Client: The target is the endonuclease domain of the replication-associated protein (Rep) from human associated cyclovirus 1: NSTVRRFCFTWNNYTELNYALCQEFIKKYCKYGIVGKELAPTTNTPHLQGFCNLQKPMRFSTIKKRLDNGIHIEKSMGSDTQNQTYCSKSGEFFEAGDP

The starting design is a 74-residue minibinder: QNSPETEKTKAYDAKADEVLAENPHIKEIYEFWEENPEGEEKVEDLVALRKVLLENGLYDMAEDILESIIKLLQ

Co-folded model of the target and the binder:
Amino acid sequence: NSTVRRFCFTWNNYTELNYALCQEFIKKYCKYGIVGKELAPTTNTPHLQGFCNLQKPMRFSTIKKRLDNGIHIEKSMGSDTQNQTYCSKSGEFFEAGDP
Amino acid sequence: QNSPETEKTKAYDAKADEVLAENPHIKEIYEFWEENPEGEEKVEDLVALRKVLLENGLYDMAEDILESIIKLLQ
């Protein structure tokens, strides 16, 4: 489908501005959202690992325009709590809203 | 990547953009719906938007708009 309410995303080689943009996106559009800073285990590449449960469904193209055209997005199958656990595993993360 | 699902999403998005460009008033309603908090929309605008979406086969977006209509009527 072309729209999604609940999604996970990965943003490789992020900047602090990208992280701040994710925080603003979560605060504005999500019932619940979380984004964590992580390092890829093999390459040690920094990436953001995020999850959003949106207030309104959004087109994938809109998500990419608002965040970045290069992010990887997948429809989420897990609960808000499962995604909270997954995205917070590094200990450095931002979350807002109620899981 | 150009999986079959990705190509269907691209085709859907292209059709949606075309329909909205051809219907500027409807486009304004949709953009307002996208940008604003739940409950700020007018039901009559969303009904008009949904009608155009259905007429053009944009069923995913039409269902999303219906959900908002239902919430406004509660």
């Amino acid at each position: 489908n072309s729209t999604v309410r609940r999604f996970c995303f990965t943003w490789n080689n992020y900047t602090e501005l990208n992280y701040a943009l994710c925080q603003e996106f979560i605060k504005k559009y999500c019932k619940y959202g979380i984004v964590g800073k992580e390092l890829a285990p093999t390459t040690n590449t920094p990436h953001l690992q995020g999850f959003c449960n949106l207030q309104k469904p959004m087109r994938f193209s809109t998500i990419k325009k608002r965040l970045d055209n290069g992010i990887h997005i997948e429809k989420s199958m897990g609960s808000d709590t499962q995604n909270q656990t997954y995205c917070s595993k590094s200990g450095e993360f931002f979350e807002a809203g109620d899981p | 990547q150009n999986s079959p699902e990705t190509e269907k999403t691209k085709a859907y998005d292209a059709k949606a953009d075309e329909v909205l460009a051809e219907n500027p008033h409807i486009k304004e309603i949709y953009e307002f719906w996208e940008e604003n908090p739940e409950g700020e929309e007018k039901v009559e605008d969303l009904v008009a938007l949904r009608k155009v979406l259905l007429e053009n086969g944009l069923y995913d977006m039409a269902e999303d708009i219906l959900e908002s209509i239902i919430k406004l009527l509660q």

What does the site look like?

Consultant: Every structure and binding outcome here is computed, not measured. The site is rich in positive charge. Target Arg59 pairs with Asp13 and Asp17 on the binder's first helix, target Lys28 and Arg66 with Glu35 on its second, and target Arg5 with Glu67 on its fourth. Binder Trp33 rests against target Lys56 and Pro57. Each step modifies the best design so far, which we call the template.

Client: The first step is Asp17Glu+Asp64Ser. Binder Asp17 pairs with target Arg59, while Asp64, in helix four, hydrogen-bonds to target Thr3 and touches Pro57. Is this variant a poorer binder than the template?

Consultant: Yes, it is predicted to be far poorer, with no reliable placement on the target. Lengthening one acid or removing the other may break an anchor, but I cannot separate their effects.

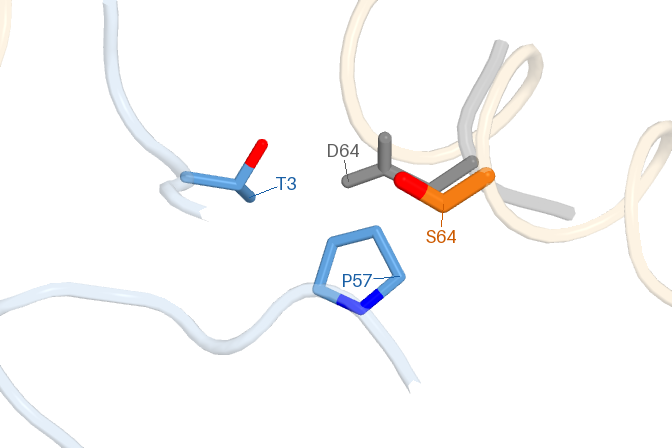
Asp64Ser beside target Thr3 and Pro57, with the old side chain gray, the new one orange and target residues blue. Only one of the repeated predictions is pictured each time, with dashes for its possible hydrogen bonds; the description keeps to bonds found in a majority of the models.

Client: Binder Thr9, in helix one, grazes target Asn1, Ser2 and Phe60; binder Ser3, in the opening loop, and Ala21, in helix one, make no lasting contact. Were the binder to carry Ser3Tyr+Thr9Asp+Ala21Glu, how would it fare?

Consultant: Far better, by prediction, and this becomes the template. Tyr3 forms a backbone-to-backbone hydrogen bond with target Lys75 and lies against Lys75 and Met77. Asp9 hydrogen-bonds to target Ser2 and meets Phe60, while Glu21 stays out of contact. Binder Asn2 and Glu5 also engage, so the replacements together probably help by extending the interface.

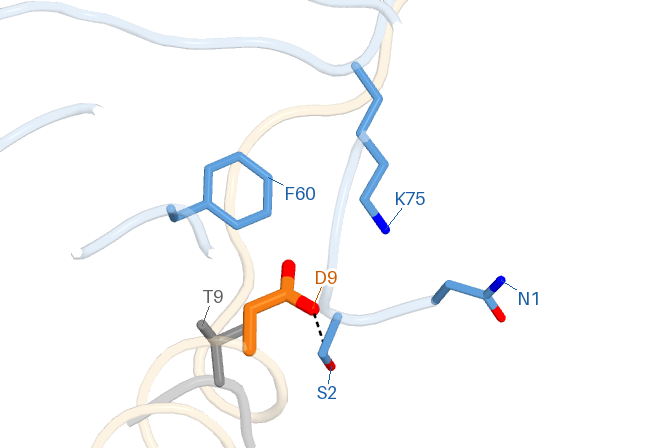
Thr9Asp with target Asn1, Ser2, Phe60 and Lys75.

Client: Binder Tyr3 now holds target Lys75 and Met77, and the binder's loop residue Pro37 brushes target Lys56. If the template acquires Tyr3Gln+Pro37Asp, which way does binding move?

Consultant: Upward, in the prediction, so both carry forward. Gln3 keeps tyrosine's contacts, Asp37 only skims target Gln55 and Lys56, and binder Asp9 gains a salt bridge to target Lys75. That charge pairing may contribute.

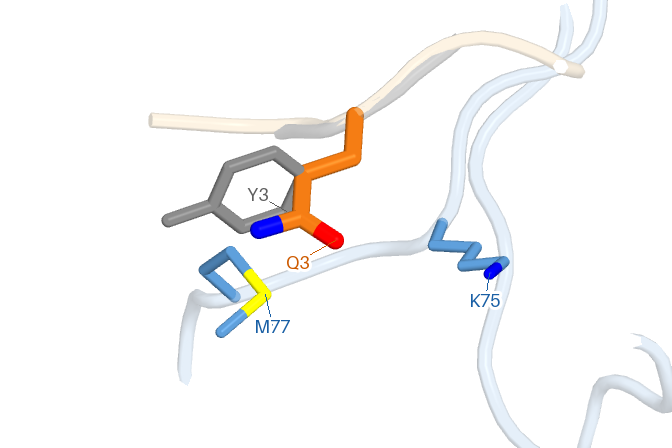
Tyr3Gln with target Lys75 and Met77.

Client: Binder Gln3 has those contacts, and the binder's loop residue Glu41 pairs with target Lys56. Tell me plainly whether Gln3Tyr+Glu41Asp helps or harms.

Consultant: Neither, really; predicted binding is similar and the template stays. The shorter Asp41 loses its salt bridge, and Tyr3 keeps the backbone bond but stops packing against target Lys75. A new hydrogen bond from binder Asn2 to target Glu74 may compensate.

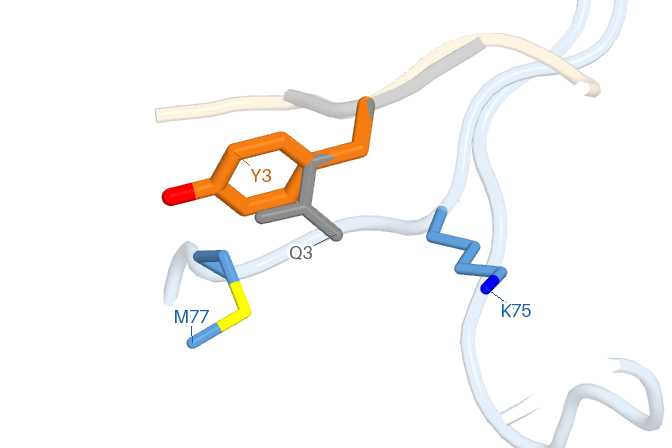
Gln3Tyr with target Lys75 and Met77.

Client: Binder Glu34, in helix two, only grazes target Tyr29, Thr62 and Arg66 in this template. Is Glu34Met a poorer binder?

Consultant: No, it is predicted to bind better and becomes the template. Met34 settles against target Thr62. A flexible nonpolar chain plausibly suits threonine's methyl group better than an acid without a firm partner does.

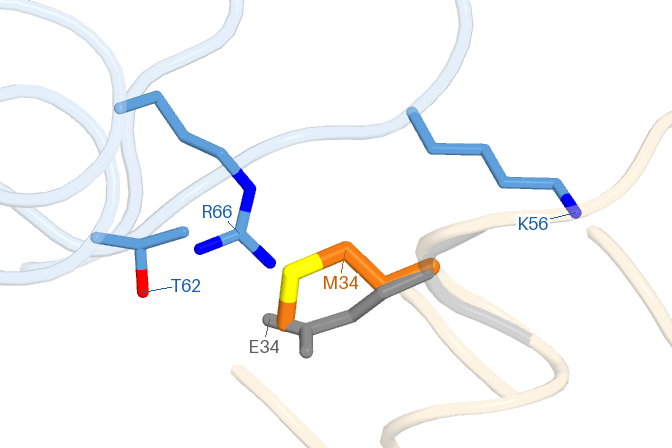
Glu34Met with target Lys56, Thr62 and Arg66.

Client: Binder Asp9 bonds to target Ser2, touches Phe60 and pairs with Lys75. How would the binder fare with Asp9Ser?

Consultant: Likely worse than the template, the prediction says. Ser9 merely brushes target Asn1 and Ser2. Small and neutral, it cannot supply the salt bridge, and contacts gained elsewhere apparently fail to cover the loss.

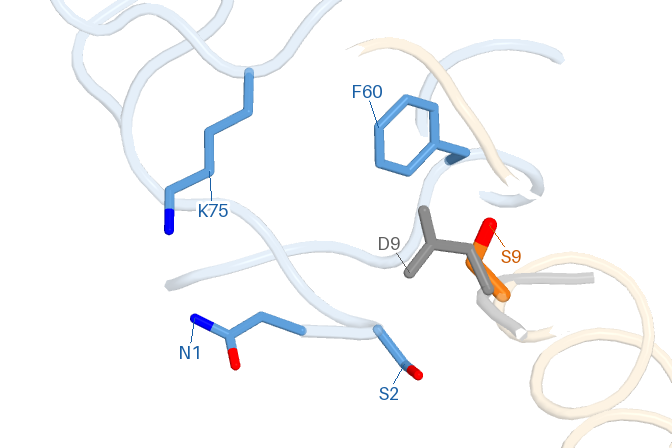
Asp9Ser with target Asn1, Ser2, Phe60 and Lys75.

Client: Gln1, at the binder's tip, hardly reaches target Met77. Supposing Gln1Ile, where does binding go?

Consultant: Probably nowhere; modelled binding stays flat, and Gln1 remains. Ile1 is just as loosely engaged, so its added hydrophobic surface seems to go unused.

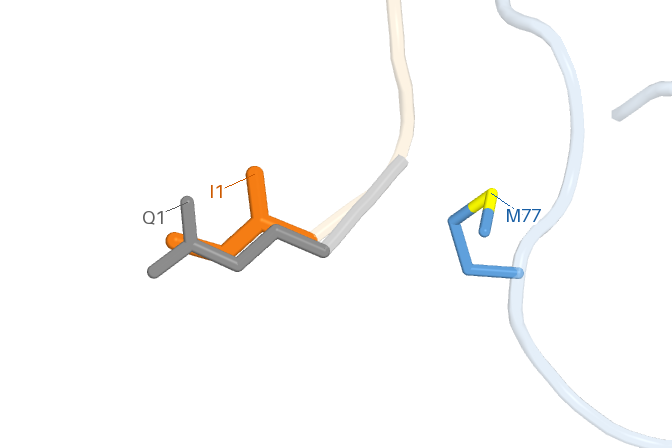
Gln1Ile with target Met77.

Client: Take that same loose tip with binder Gln3, which lies on target Lys75 and Met77. Does Gln1Leu+Gln3Phe help or harm?

Consultant: Neither, as computed, so the template stands. Leu1 packs against target Met77 and bonds to its backbone, and Phe3 preserves glutamine's contacts. Binder Asn2, however, trades its bond to target Met77 for one to Glu74, so this may be more an exchange than a gain.

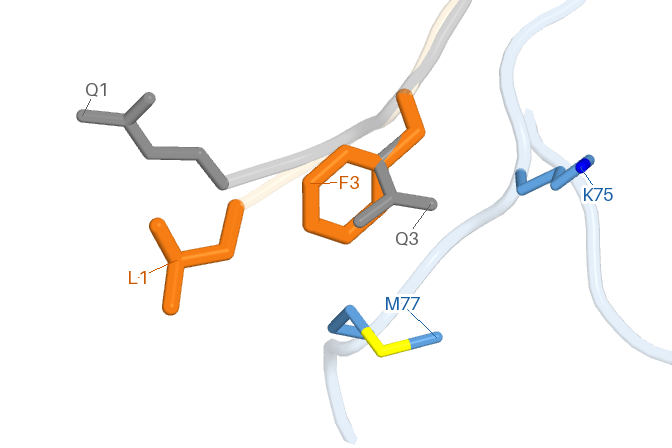
Gln1Leu+Gln3Phe with target Lys75 and Met77.

Client: Next is Gln3Asn+Met34Phe+Glu35Tyr. Binder Gln3 holds target Lys75 and Met77, Met34 touches target Thr62, and Glu35 bridges target Lys28 and Arg66 while bonding to Tyr29. Is this a poorer binder?

Consultant: Yes, far poorer by prediction, with no dependable bound arrangement. Losing Glu35's charge is a plausible cause, as is crowding by neighbouring rings, but no single replacement can be blamed.

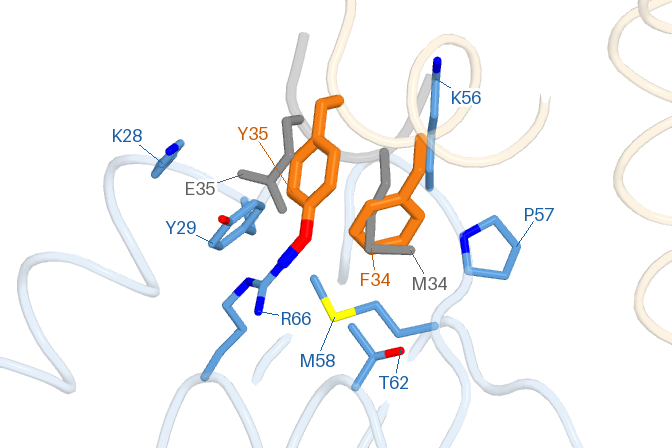
Met34Phe+Glu35Tyr with target residues including Lys28, Tyr29, Thr62 and Arg66.

Client: Were the binder to carry Gln3Tyr alone, at that contact with target Lys75 and Met77, how would it fare?

Consultant: Far worse, in this prediction. The binder sits differently, and Tyr3 touches target Met77 and Gly78 without the Lys75 backbone bond. Tyrosine keeps that bond in earlier variants, so it can fit; glutamine may simply hold the arrangement more reliably.

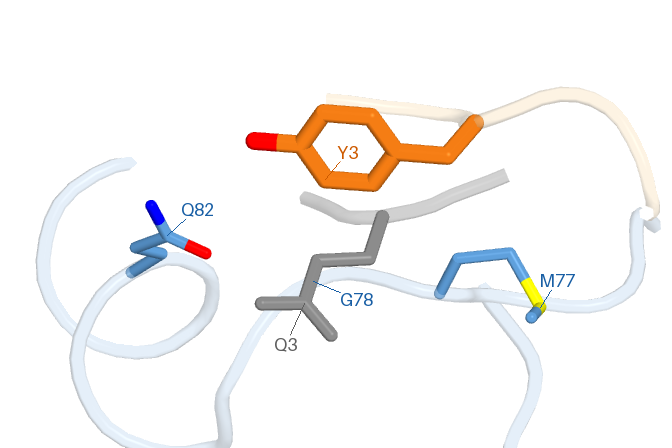
Gln3Tyr with target Met77, Gly78 and Gln82, the old binder overlaid on the new pose.

Client: Binder Asp17 forms a salt bridge with target Arg59. If the template acquires Asp17Tyr, which way does binding move?

Consultant: It is expected to stay level, and Asp17 is kept. Tyr17 only skims the arginine. The bridge looks dispensable, perhaps because binder Asp13 also serves that charge.

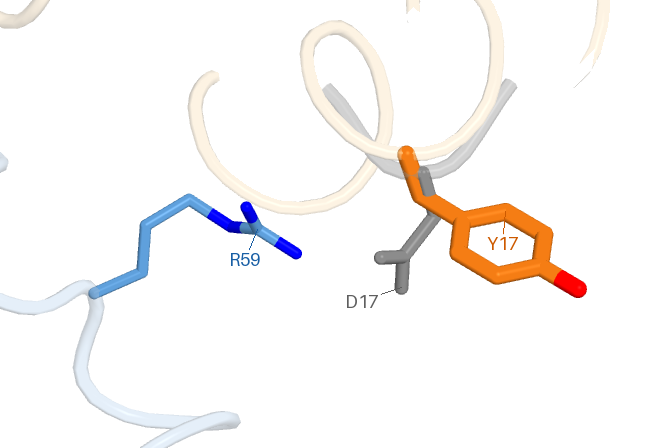
Asp17Tyr with target Arg59.

Client: Binder Trp33, in helix two, lies against target Lys56 and makes a backbone hydrogen bond with it. Plainly, does Trp33Ile help or harm?

Consultant: It harms predicted binding. Ile33 keeps both contacts, so they do not explain the drop. Nearby, binder Glu35 stops packing against target Tyr29 and binder Asn36 rearranges its bonds, suggesting that the large ring helps position its neighbours.

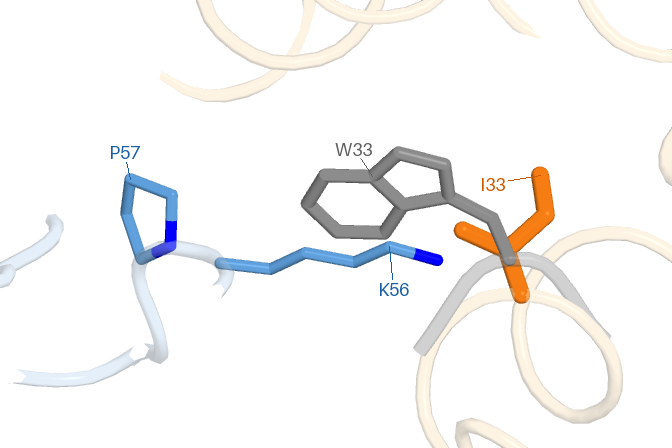
Trp33Ile with target Lys56 and Pro57.

Client: Binder Asp13 pairs with target Arg59 and hydrogen-bonds to Ser61, while Gln3 holds target Lys75 and Met77. Is Gln3Tyr+Asp13Glu a poorer binder?

Consultant: Yes, the predicted loss is large. Glu13 keeps the salt bridge and hydrogen bonds, and Tyr3 its backbone bond, but binder Asp9 loses its bridge to target Lys75 and binder Ala16 leaves target Arg59. The longer acid may shift the helix, though Gln3Tyr also fares badly alone.

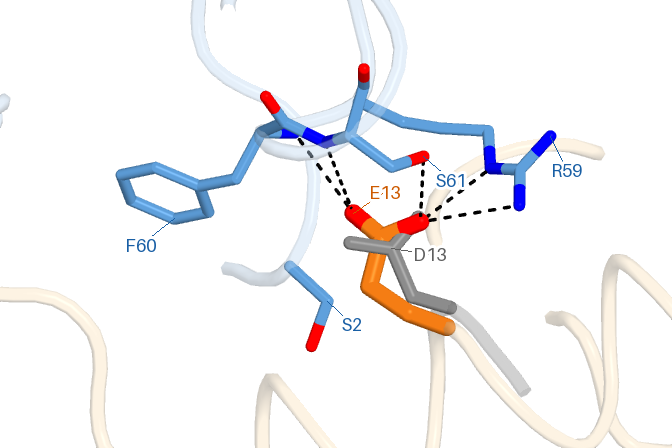
Asp13Glu with target Ser2, Arg59, Phe60 and Ser61.

Client: In helix two, binder Tyr30 grazes target Arg59 and Trp33 rests on target Lys56. How would Tyr30Gln+Trp33Asp fare?

Consultant: Far worse than the template, as modelled, and no convincing complex emerges. Replacing both rings with polar groups may strip away supporting packing. That fits the Trp33Ile result, although Tyr30's share is unknown.

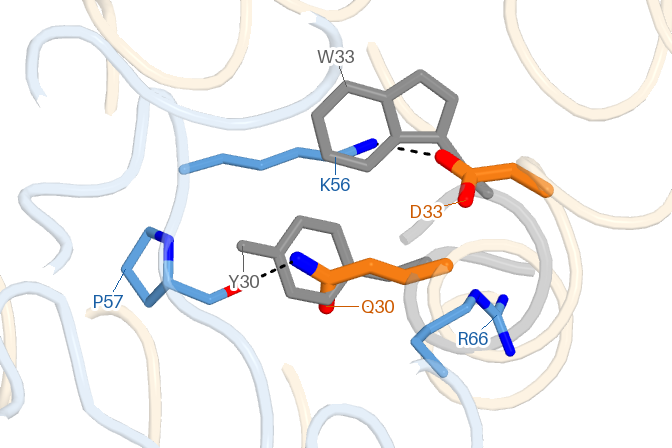
Tyr30Gln+Trp33Asp with target Lys56, Pro57 and Arg66, the old binder overlaid on the new pose.

Client: Return to binder Asp9, among target Ser2, Phe60 and Lys75. With Asp9Met, which direction would binding take?

Consultant: Downward, by prediction. Met9 touches target Phe60 but lacks the hydrogen bond and salt bridge. Since serine also falls short, this position seems to need the carboxylate, beyond mere polarity or bulk.

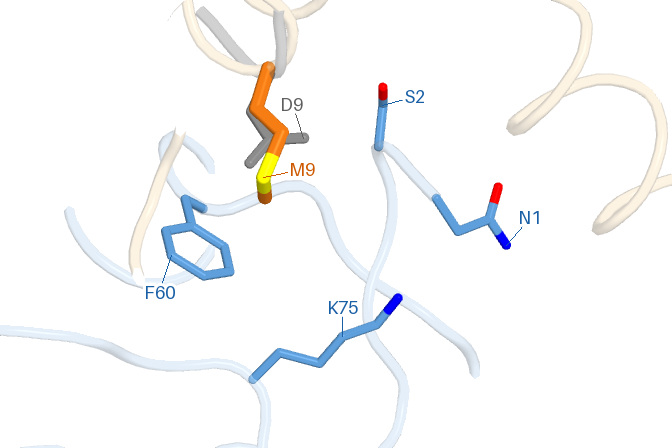
Asp9Met with target Asn1, Ser2, Phe60 and Lys75.

Client: Binder Lys8, in helix one, brushes target Ser2, and Asp37 skims target Gln55 and Lys56. Does Lys8Ser+Asp37Ser help or harm?

Consultant: Neither, in the prediction, and the template is unchanged. Ser8 remains peripheral and Ser37 hydrogen-bonds to target Gln55, but binder Glu67 loses its bridge to target Arg5. The gains and losses may cancel.

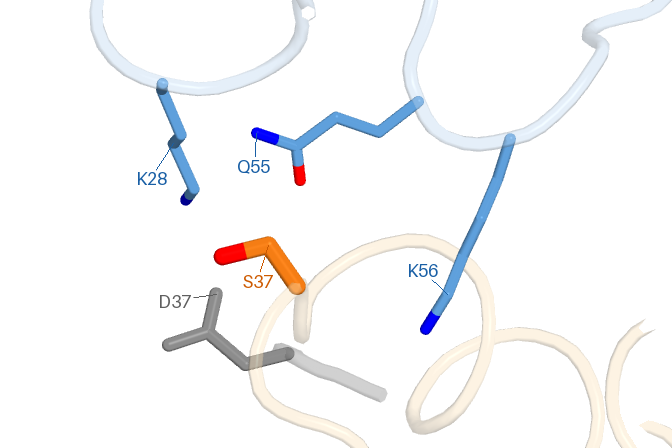
Asp37Ser with target Lys28, Gln55 and Lys56.

Client: Binder Asp13 grips target Arg59 and Ser61, and Asp64 meets target Thr3 and Pro57. Is Asp13Ser+Asp64Tyr a poorer binder?

Consultant: Yes, much poorer as computed, without a trustworthy docking position. Serine cannot replace the charge pair, and tyrosine may be too bulky. Both steps altering Asp64 fare badly, but neither isolates it.

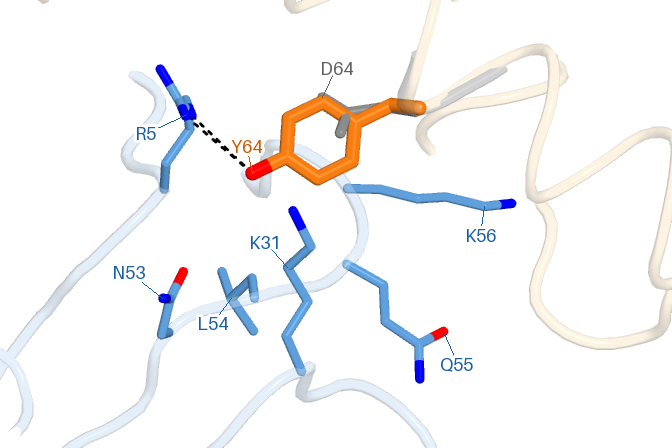
Asp64Tyr with target Arg5, Lys31, Asn53, Leu54, Gln55 and Lys56, the old binder overlaid on the new pose.

Client: Binder Glu5, in the opening loop, lies on target Phe60 and pairs with Lys64. Were the binder to carry Glu5Leu, how would it fare?

Consultant: It is predicted to fare far worse. Leu5 touches target Phe60, Ile73 and Lys75, but the salt bridge disappears and binder Asp9 loses target Ser2. The charge probably aligns this loop in a way that nonpolar contact cannot.

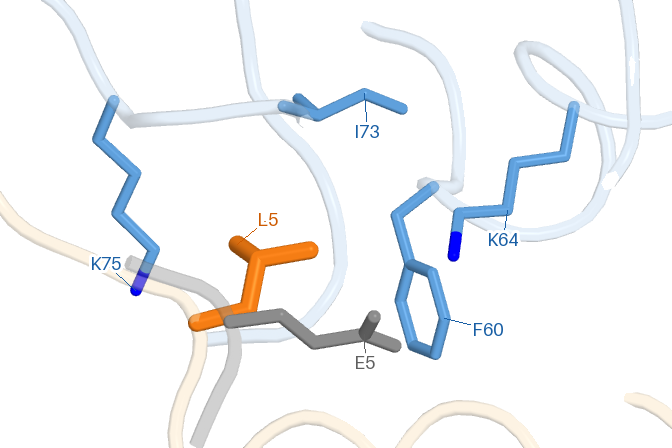
Glu5Leu with target Phe60, Lys64, Ile73 and Lys75.

Client: Which design comes out best overall?

Consultant: The template carrying Ser3Gln+Thr9Asp+Ala21Glu+Glu34Met+Pro37Asp. It is predicted to bind far better than the start, with a confidently modelled interface. Its sequence is: QNQPETEKDKAYDAKADEVLEENPHIKEIYEFWMENDEGEEKVEDLVALRKVLLENGLYDMAEDILESIIKLLQ

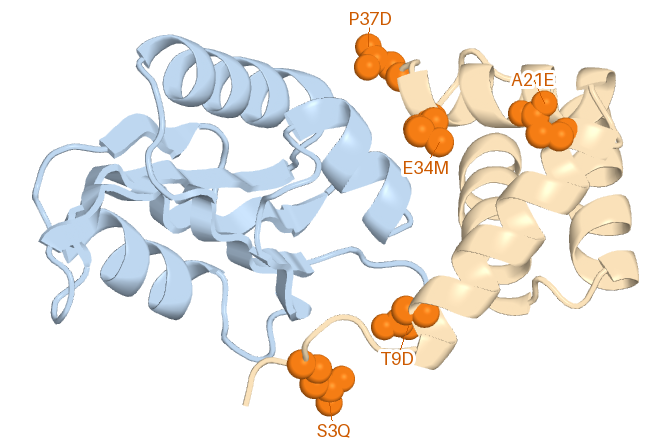
The final complex, with the target pale blue, the binder pale orange and side chains that differ from the start as orange spheres.

Client: So what does this target want from a binder?

Consultant: The predictions favor well-placed acids facing its basic residues. The clearest cases are binder Glu5 and Asp9, which pair with target Lys64 and Lys75 while both touching Phe60. They also favor Gln3 along the target's Lys75 backbone, a large ring at Trp33 against target Lys56, and nonpolar Met34 against target Thr62. Binder Asp13, Glu35 and Asp64 look worth keeping, though that evidence comes from combined replacements.

Binder positions 1, 8, 17, 37 and 41 tolerate at least some change, so not every salt bridge is essential. The predictions argue against neutralizing the acids at positions 5 and 9, shrinking Trp33, or relying on tyrosine at position 3. They favor added nonpolar contact where it replaces a loosely engaged charge, as at position 34, but not where it displaces an anchoring one.